Changing a minibinder against thiamine-phosphate synthase

The target is a bacterial thiamine-phosphate synthase.

Target sequence: MNELIRGLYAIADTHLLPHQDLGNAVALALLGGASLIQYRDKSQEEKRRYQEAKSLQQICRQHQVPLIINDDTLLAAEIGADGVHLGRDDLAPSSARQILGADAIIGVSCYNELARAIAAEQAGADYVAFGRFFPSRTKPEAIQASLELLREARKKLKLPIVAIGGITTENAPQVIEAGANAVAIIGGLFKSQDIRATAAAYQQQFLSQHLPAPHSF

Starting binder: MTKIEKILNALFSAMGDLIKARKEYHKRFGGGNPEVEDAFDEQFRILRKRIKAAEKIEDELDS

Modelled complex:
Amino acid sequence: MNELIRGLYAIADTHLLPHQDLGNAVALALLGGASLIQYRDKSQEEKRRYQEAKSLQQICRQHQVPLIINDDTLLAAEIGADGVHLGRDDLAPSSARQILGADAIIGVSCYNELARAIAAEQAGADYVAFGRFFPSRTKPEAIQASLELLREARKKLKLPIVAIGGITTENAPQVIEAGANAVAIIGGLFKSQDIRATAAAYQQQFLSQHLPAPHSF
Amino acid sequence: MTKIEKILNALFSAMGDLIKARKEYHKRFGGGNPEVEDAFDEQFRILRKRIKAAEKIEDELDS
């Protein structure tokens, strides 16, 4: 059971962050209290991805916060990351578990599909993610997950639930009240004027929910 | 189970064993020896290449 998946789940996406700024941006998110960090790079640049992920693992380890690798179970294995996040086209959760072992954190994207989340739980995932919940400036038509889906999922799932997509400090209370244990933030955090202060603002939304310490692994 | 699927499962198990060995090295010795760290890194790189090659063959057989 991963009761430790709670709070701000910061997603460091190299599409949005200059590569030379990546380490500093993640360090600021950690100083602001981020509970989990995801490294997300969709390129095929294996050497750079390895170097960036390994550097971030060292930074995250210093703050005792888990590092999750997006999509790439083999990269997670190579750098000794704490886990992997898997989508529709990625390695199956059982195969990722076989590679990474019992202590690894395995998360699964479930979009707006409760049945997919139930299957992921049965397959041994450590958390599930639903999204997109709110409109964004870039993808206003991509809203596919409702608060009612989240309430239903909270009733049926024992796993931690991560909410993603259009979540701001103003609307985060809605998804938390509906049952999200964590909120995953990309641009709203890493493109903000003050990453540390913004991370703290997101983490503050979990205060009324009697959150554990910012890091617990 | 197909022949290529058996090869992939064996490679996944090998990578899992390498992870366990690295964890034990860090647990017992604190890690940090550059020659030992480089040796682990090289073995992970080799296994990654073998797994990717096997996955490519599997995709070709399924298409």
């Amino acid at each position: 059971m991963n009761e430790l998946i709670r709070g701000l789940y910061a997603i460091a996406d190299t599409h949005l962050l200059p590569h030379q700024d990546l380490g500093n941006a993640v360090a600021l998110a950690l100083l602001g209290g981020a509970s989990l960090i995801q490294y997300r790079d969709k390129s095929q640049e294996e050497k750079r991805r390895y170097q960036e992920a390994k550097s971030l693992q060292q930074i995250c380890r210093q703050h005792q916060v888990p590092l999750i690798i997006n999509d790439d179970t083999l990269l997670a294995a190579e750098i000794g990351a704490d886990g992997v996040h898997l989508g529709r086209d990625d390695l199956a959760p059982s195969s990722a578990r076989q590679i990474l072992g019992a202590d690894a954190i395995i998360g699964v994207s479930c979009y707006n599909e409760l049945a997919r989340a139930i299957a992921a739980e049965q397959a041994g995932a450590d958390y599930v993610a639903f999204g997109r919940f709110f409109p964004s400036r870039t993808k206003p038509e991509a809203i596919q997950a409702s608060l009612e889906l989240l309430r239903e999922a909270r009733k049926k799932l024992k796993l931690p639930i991560v909410a993603i997509g259009g979540i701001t400090t103003e609307n985060a209370p809605q998804v938390i009240e509906a049952g999200a244990n964590a909120v995953a933030i990309i641009g709203g955090l890493f493109k903000s004027q003050d990453i540390r202060a913004t991370a703290a603002a997101y983490q503050q939304q979990f205060l009324s929910q009697h959150l554990p310490a910012p890091h617990s692994f | 189970m197909t022949k290529i699927e058996k090869i992939l499962n064996a490679l996944f198990s090998a990578m899992g064993d390498l992870i366990k060995a690295r964890k034990e090295y860090h647990k017992r010795f604190g890690g940090g020896n550059p020659e030992v760290e480089d040796a682990f890194d090289e073995q992970f790189r080799i296994l990654r290449k073998r797994i990717k090659a096997a996955e490519k063959i599997e995709d070709e057989l399924d298409s």

All structures and outcomes here reflect how a computer model sees the interface, and none comes from an experiment.

The first round makes p.Asn9Asp in the binder's first helix, and the ranking stays about the same. Asp9 keeps a backbone hydrogen bond to the target's Gln98 and adds another bond to that residue, to no evident benefit. The starting design stays.

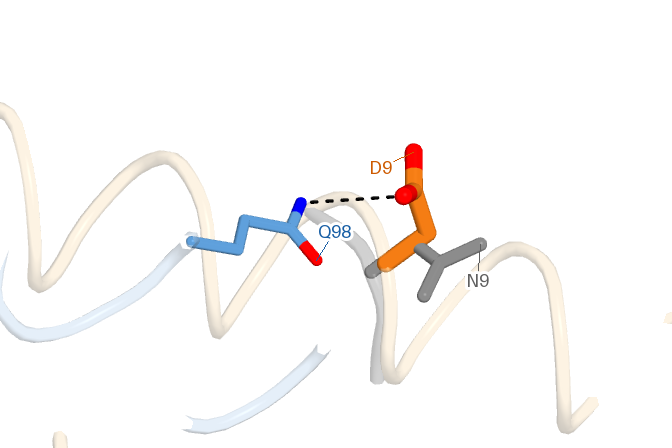
The p.Asn9Asp change beside target Gln98, with the old side chain in gray, the new one in orange and target residues in blue. Throughout, dashed lines are the polar contacts of just the one model drawn; the text follows the consensus of the predictions, so the two can differ.

Next come p.Ile19Ser, p.Arg22His, p.Lys23Arg and p.Arg48Gly, which together rank far worse. Ile19 had rested against the target's Ala77, Ile99 and Leu100, while Arg48, in the second helix, formed salt bridges with target Asp72 and Glu78. Serine and glycine supply neither greasy bulk nor charge. The model cannot place this variant reliably, and no single change can be blamed.

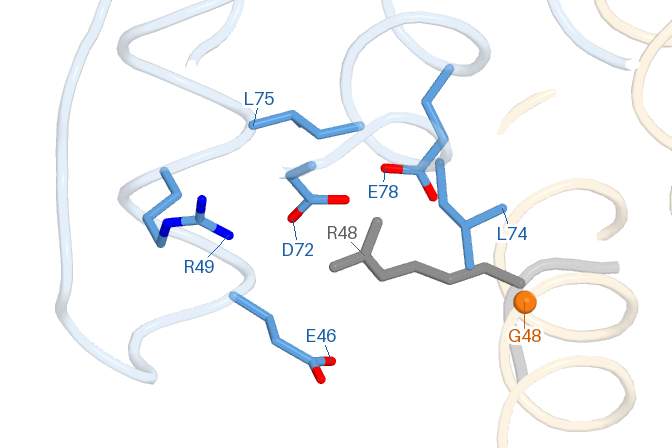
The p.Arg48Gly change among target Glu46, Arg49, Asp72, Leu74, Leu75 and Glu78.

On its own, p.Arg48Tyr is predicted to be very harmful, leaving the binder's position uncertain. Tyrosine removes a repulsion from the target's nearby Arg49, but it also gives up the salt bridges, which appear to matter much more.

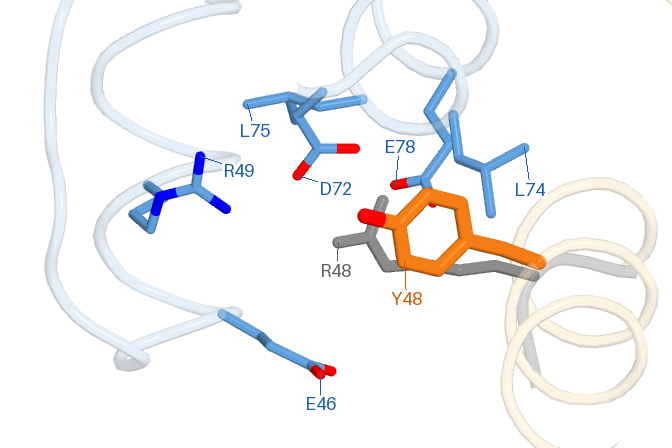
The p.Arg48Tyr variant laid onto the earlier pose, near target Asp72, Leu74 and Glu78.

With p.Gly16His, the binder is predicted to bind much more tightly. Gly16, in the first helix, only grazed the target's Gln98 and Ile99. Histidine lies against Ile99 and hydrogen bonds to its backbone, so a ring with polar nitrogens seems to put vacant space to good use. This becomes the best design so far.

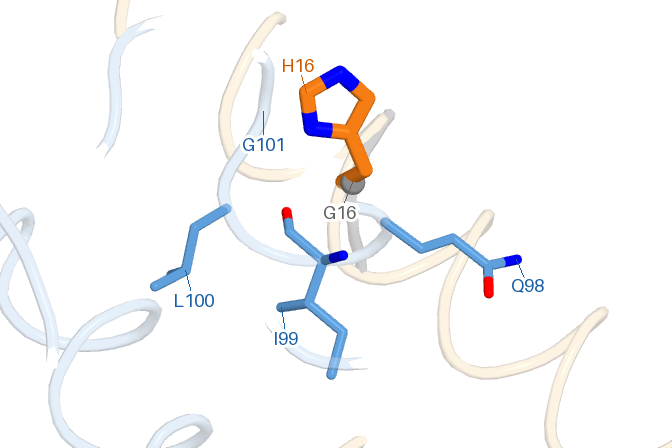
The p.Gly16His change beside target Gln98, Ile99, Leu100 and Gly101.

Combining p.Phe12Tyr, p.Ser13His, p.Ile19Gln and p.Arg48Gln ranks far worse, with no dependable placement. In the best design so far, Ser13 hydrogen bonds to target Gln98, and Arg48 reaches target Glu46 as well as Asp72 and Glu78. Neutral glutamine cannot replace those salt bridges, and at position 19 it brings a polar group to a greasy patch. Either could contribute.

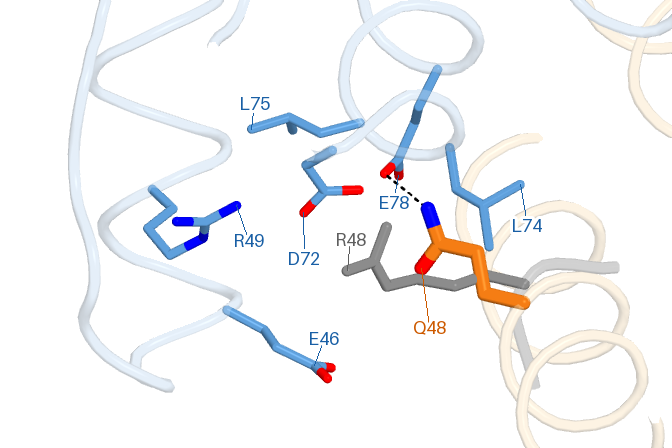
The p.Arg48Gln change among target Glu46, Arg49, Asp72, Leu74 and Glu78.

The modelled interface deteriorates sharply with p.Arg48Phe. The binder shifts, and Phe48 lands on the target's Leu91, without arginine's salt bridges. Binder His16, Arg22 and Lys23 find new polar contacts, but Asn9 and Ser13 lose their bonds to target Gln98. Like the tyrosine result, this suggests that a ring cannot stand in for the charge.

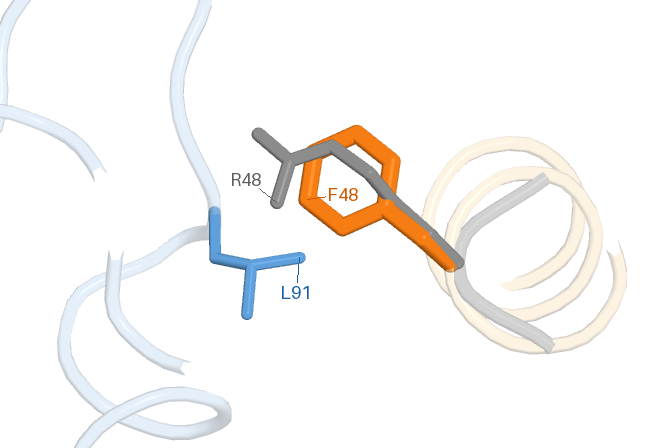
The p.Arg48Phe change near target Leu91, with the old binder laid onto the new pose.

A round of p.Asn9Asp, p.Phe44Trp, p.Ile51Arg and p.Lys52Met also ranks far worse. In the second helix, Phe44 had leaned on target Ala77 and Glu78, and Ile51 on target Leu74. Tryptophan may be too bulky or arginine too polar, but the model offers no trustworthy arrangement to inspect.

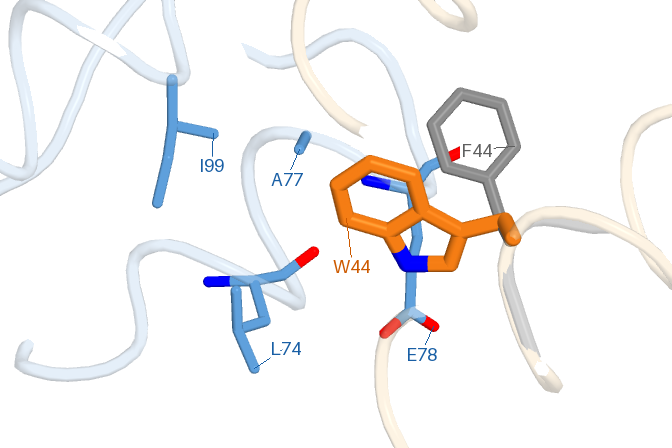
The p.Phe44Trp variant laid onto the earlier pose, near target Leu74, Ala77, Glu78 and Ile99.

Taken alone, p.Ile51Arg is predicted to bind far more weakly, and again the binder has no settled position. A long, charged side chain is probably a poor substitute for isoleucine against the target's hydrophobic Leu74. This change could by itself account for the previous round.

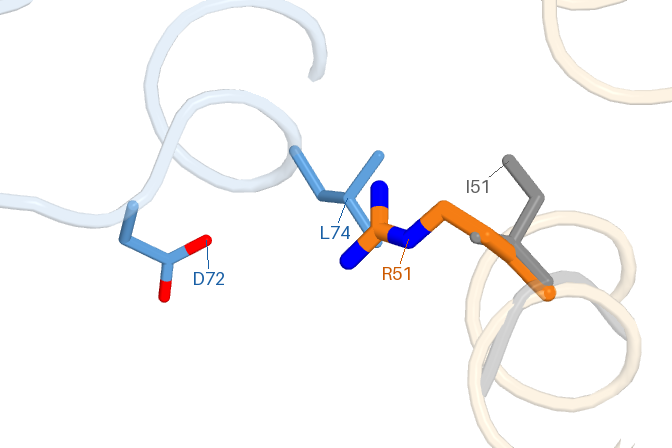
The p.Ile51Arg variant laid onto the earlier pose, near target Asp72 and Leu74.

Together, p.Phe12Gly, p.Ile19Met, p.Arg48Phe and p.Ile51Phe are predicted to do great harm. Phe12 had covered the target's Leu91, Ser95, Gln98 and Ile99, whereas glycine hardly reaches the surface. The binder moves, and Phe51 takes over much of that patch while Phe48 meets target Leu74 and Ile99. This packing apparently cannot make up for the lost salt bridges at position 48 and hydrogen bonds to target Gln98.

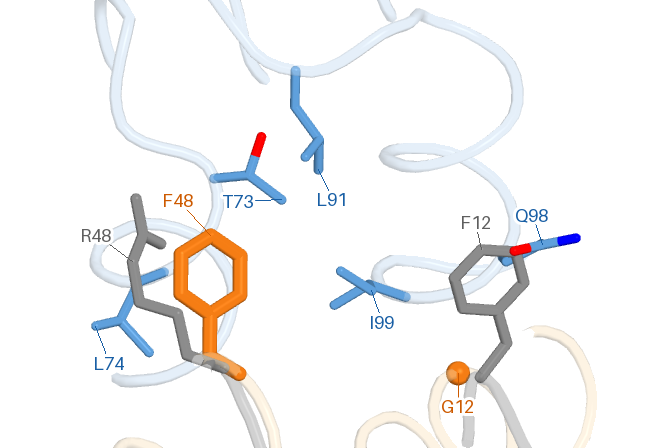
The p.Arg48Phe and p.Phe12Gly changes near target Leu74, Leu91, Gln98 and Ile99, with the old binder laid onto the new pose.

By itself, p.Phe12Tyr is predicted to be harmless, ranking about level. Tyrosine covers the same target residues as phenylalanine, so its hydroxyl seems tolerated without adding much. The best design so far keeps Phe12.

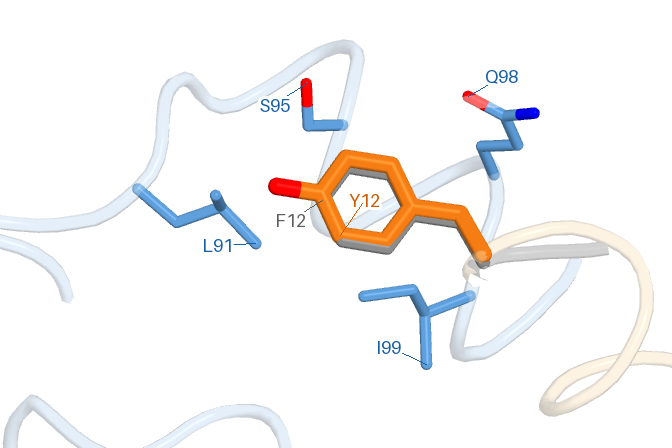
The p.Phe12Tyr change against target Leu91, Ser95, Gln98 and Ile99.

The set p.Phe12Tyr, p.Ser13Lys, p.Ile19Glu and p.Asp41Glu ranks far worse. The binder adopts a different pose in which none of these residues keeps a consistent hold on the target. Among the losses are Asp41's links to target Tyr50 and Lys54. Since Tyr12 was tolerated alone, suspicion falls on the others, particularly a negative charge where Ile19 met hydrophobic residues.

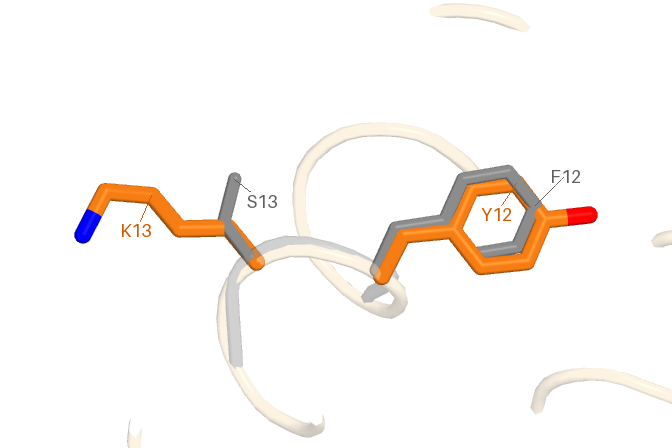
The p.Phe12Tyr and p.Ser13Lys changes, with the old binder laid onto the new pose and no target residue close enough to draw.

With p.Asn9Asp, p.Phe12Tyr, p.Phe29Tyr and p.Glu55Leu, the modelled interface improves. Glu55, in the second helix, only brushed the target's Leu91, and leucine now nestles against it. Tyr12 gives up Leu91 but keeps its other partners, Asp9 adds its bond to target Gln98, and binder Lys52 gains a salt bridge with target Glu46. Position 29 has no lasting contact before or after. The first two changes were neutral separately, making the hydrophobic match of Leu55 a plausible explanation, though it is never tested alone. All four are carried forward into the best design so far.

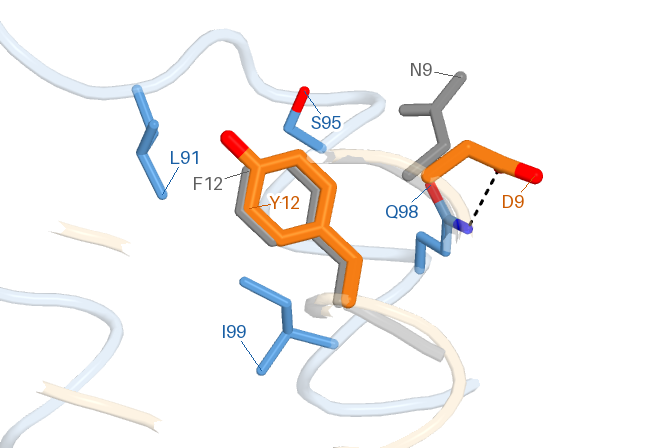
The p.Phe12Tyr and p.Asn9Asp changes beside target Leu91, Ser95, Gln98 and Ile99.

The single change p.Arg22Phe ranks far worse and leaves the model unsure where the binder sits. From the first helix, Arg22 donated hydrogen bonds to the backbone of target Ala77 and Glu78. Phenylalanine's side chain has no donor, which likely removes an anchor.

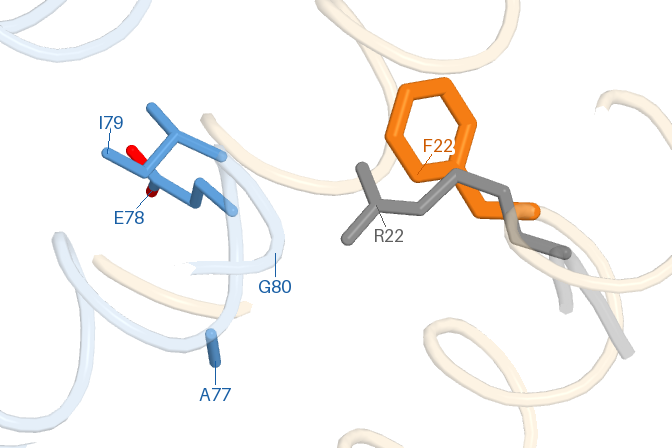
The p.Arg22Phe change beside target Ala77, Glu78, Ile79 and Gly80.

Predicted binding is much weaker with p.Tyr12Ile, p.Ser13Gln, p.Ile51Phe and p.Lys52His. The changes remove the ring over target Ile99, enlarge the partners of target Gln98 and Leu74, and replace the lysine paired with target Glu46. Without a credible pose, their effects cannot be separated.

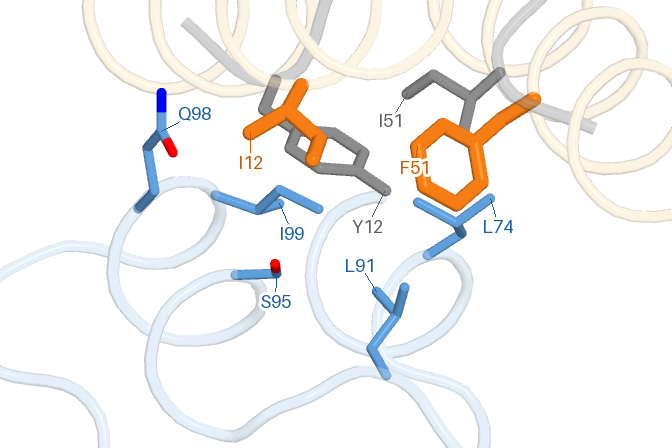
The p.Tyr12Ile and p.Ile51Phe changes near target Leu74, Leu91, Ser95, Gln98 and Ile99.

A variant with p.Arg22Lys, p.Asp41Asn, p.Phe44Leu and p.Leu55Tyr ranks far worse and cannot be placed with confidence. The swaps look mild, but lysine has fewer donors for the target backbone, and leucine offers less surface to target Ala77 and Glu78. The partners of target Tyr50 and Leu91 change too, so the cause remains open.

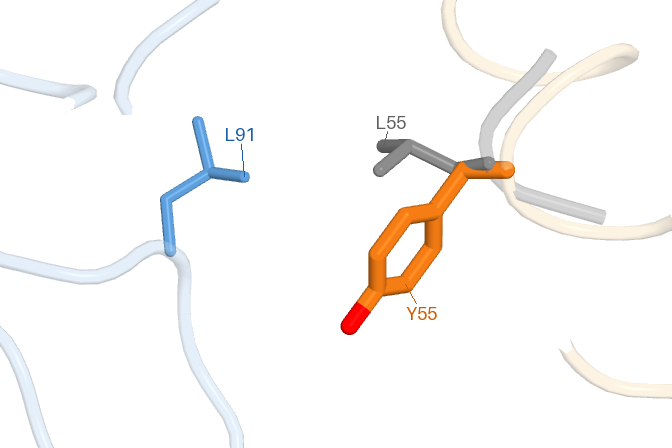
The p.Leu55Tyr variant laid onto the earlier pose, near target Leu91.

The best design overall carries p.Asn9Asp, p.Phe12Tyr, p.Gly16His, p.Phe29Tyr and p.Glu55Leu. It ranks far better than the start, and the model is confident of its interface.

Final binder: MTKIEKILDALYSAMHDLIKARKEYHKRYGGGNPEVEDAFDEQFRILRKRIKAALKIEDELDS

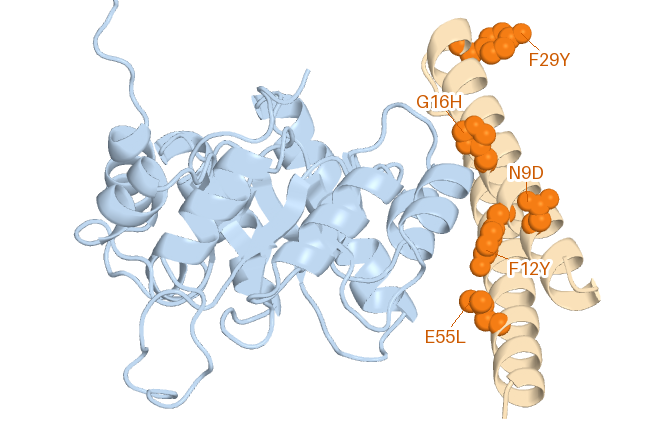
The final complex, with the target in pale blue, the binder in pale orange and side chains that differ from the start as orange spheres.

For this target, the predictions favor a hydrophobic center held by polar anchors. The clearest evidence supports four binder residues: His16 against target Ile99 and its backbone, Arg22 bonding to the backbone of target Ala77 and Glu78, Arg48 among the target's acidic Glu46, Asp72 and Glu78, and Ile51 on target Leu74.

Around them, the favored designs have phenylalanine or tyrosine at position 12 and either asparagine or aspartate at 9. With less direct evidence, they use hydrophobic Met15, Ile19, Phe44 and Leu55 for packing, and Ser13, Asp41 and Lys52 to meet target Gln98, Tyr50 and Glu46, respectively. The predictions argue against aromatic replacements for the arginines at 22 and 48, arginine at 51 and, more tentatively, polar side chains at 19.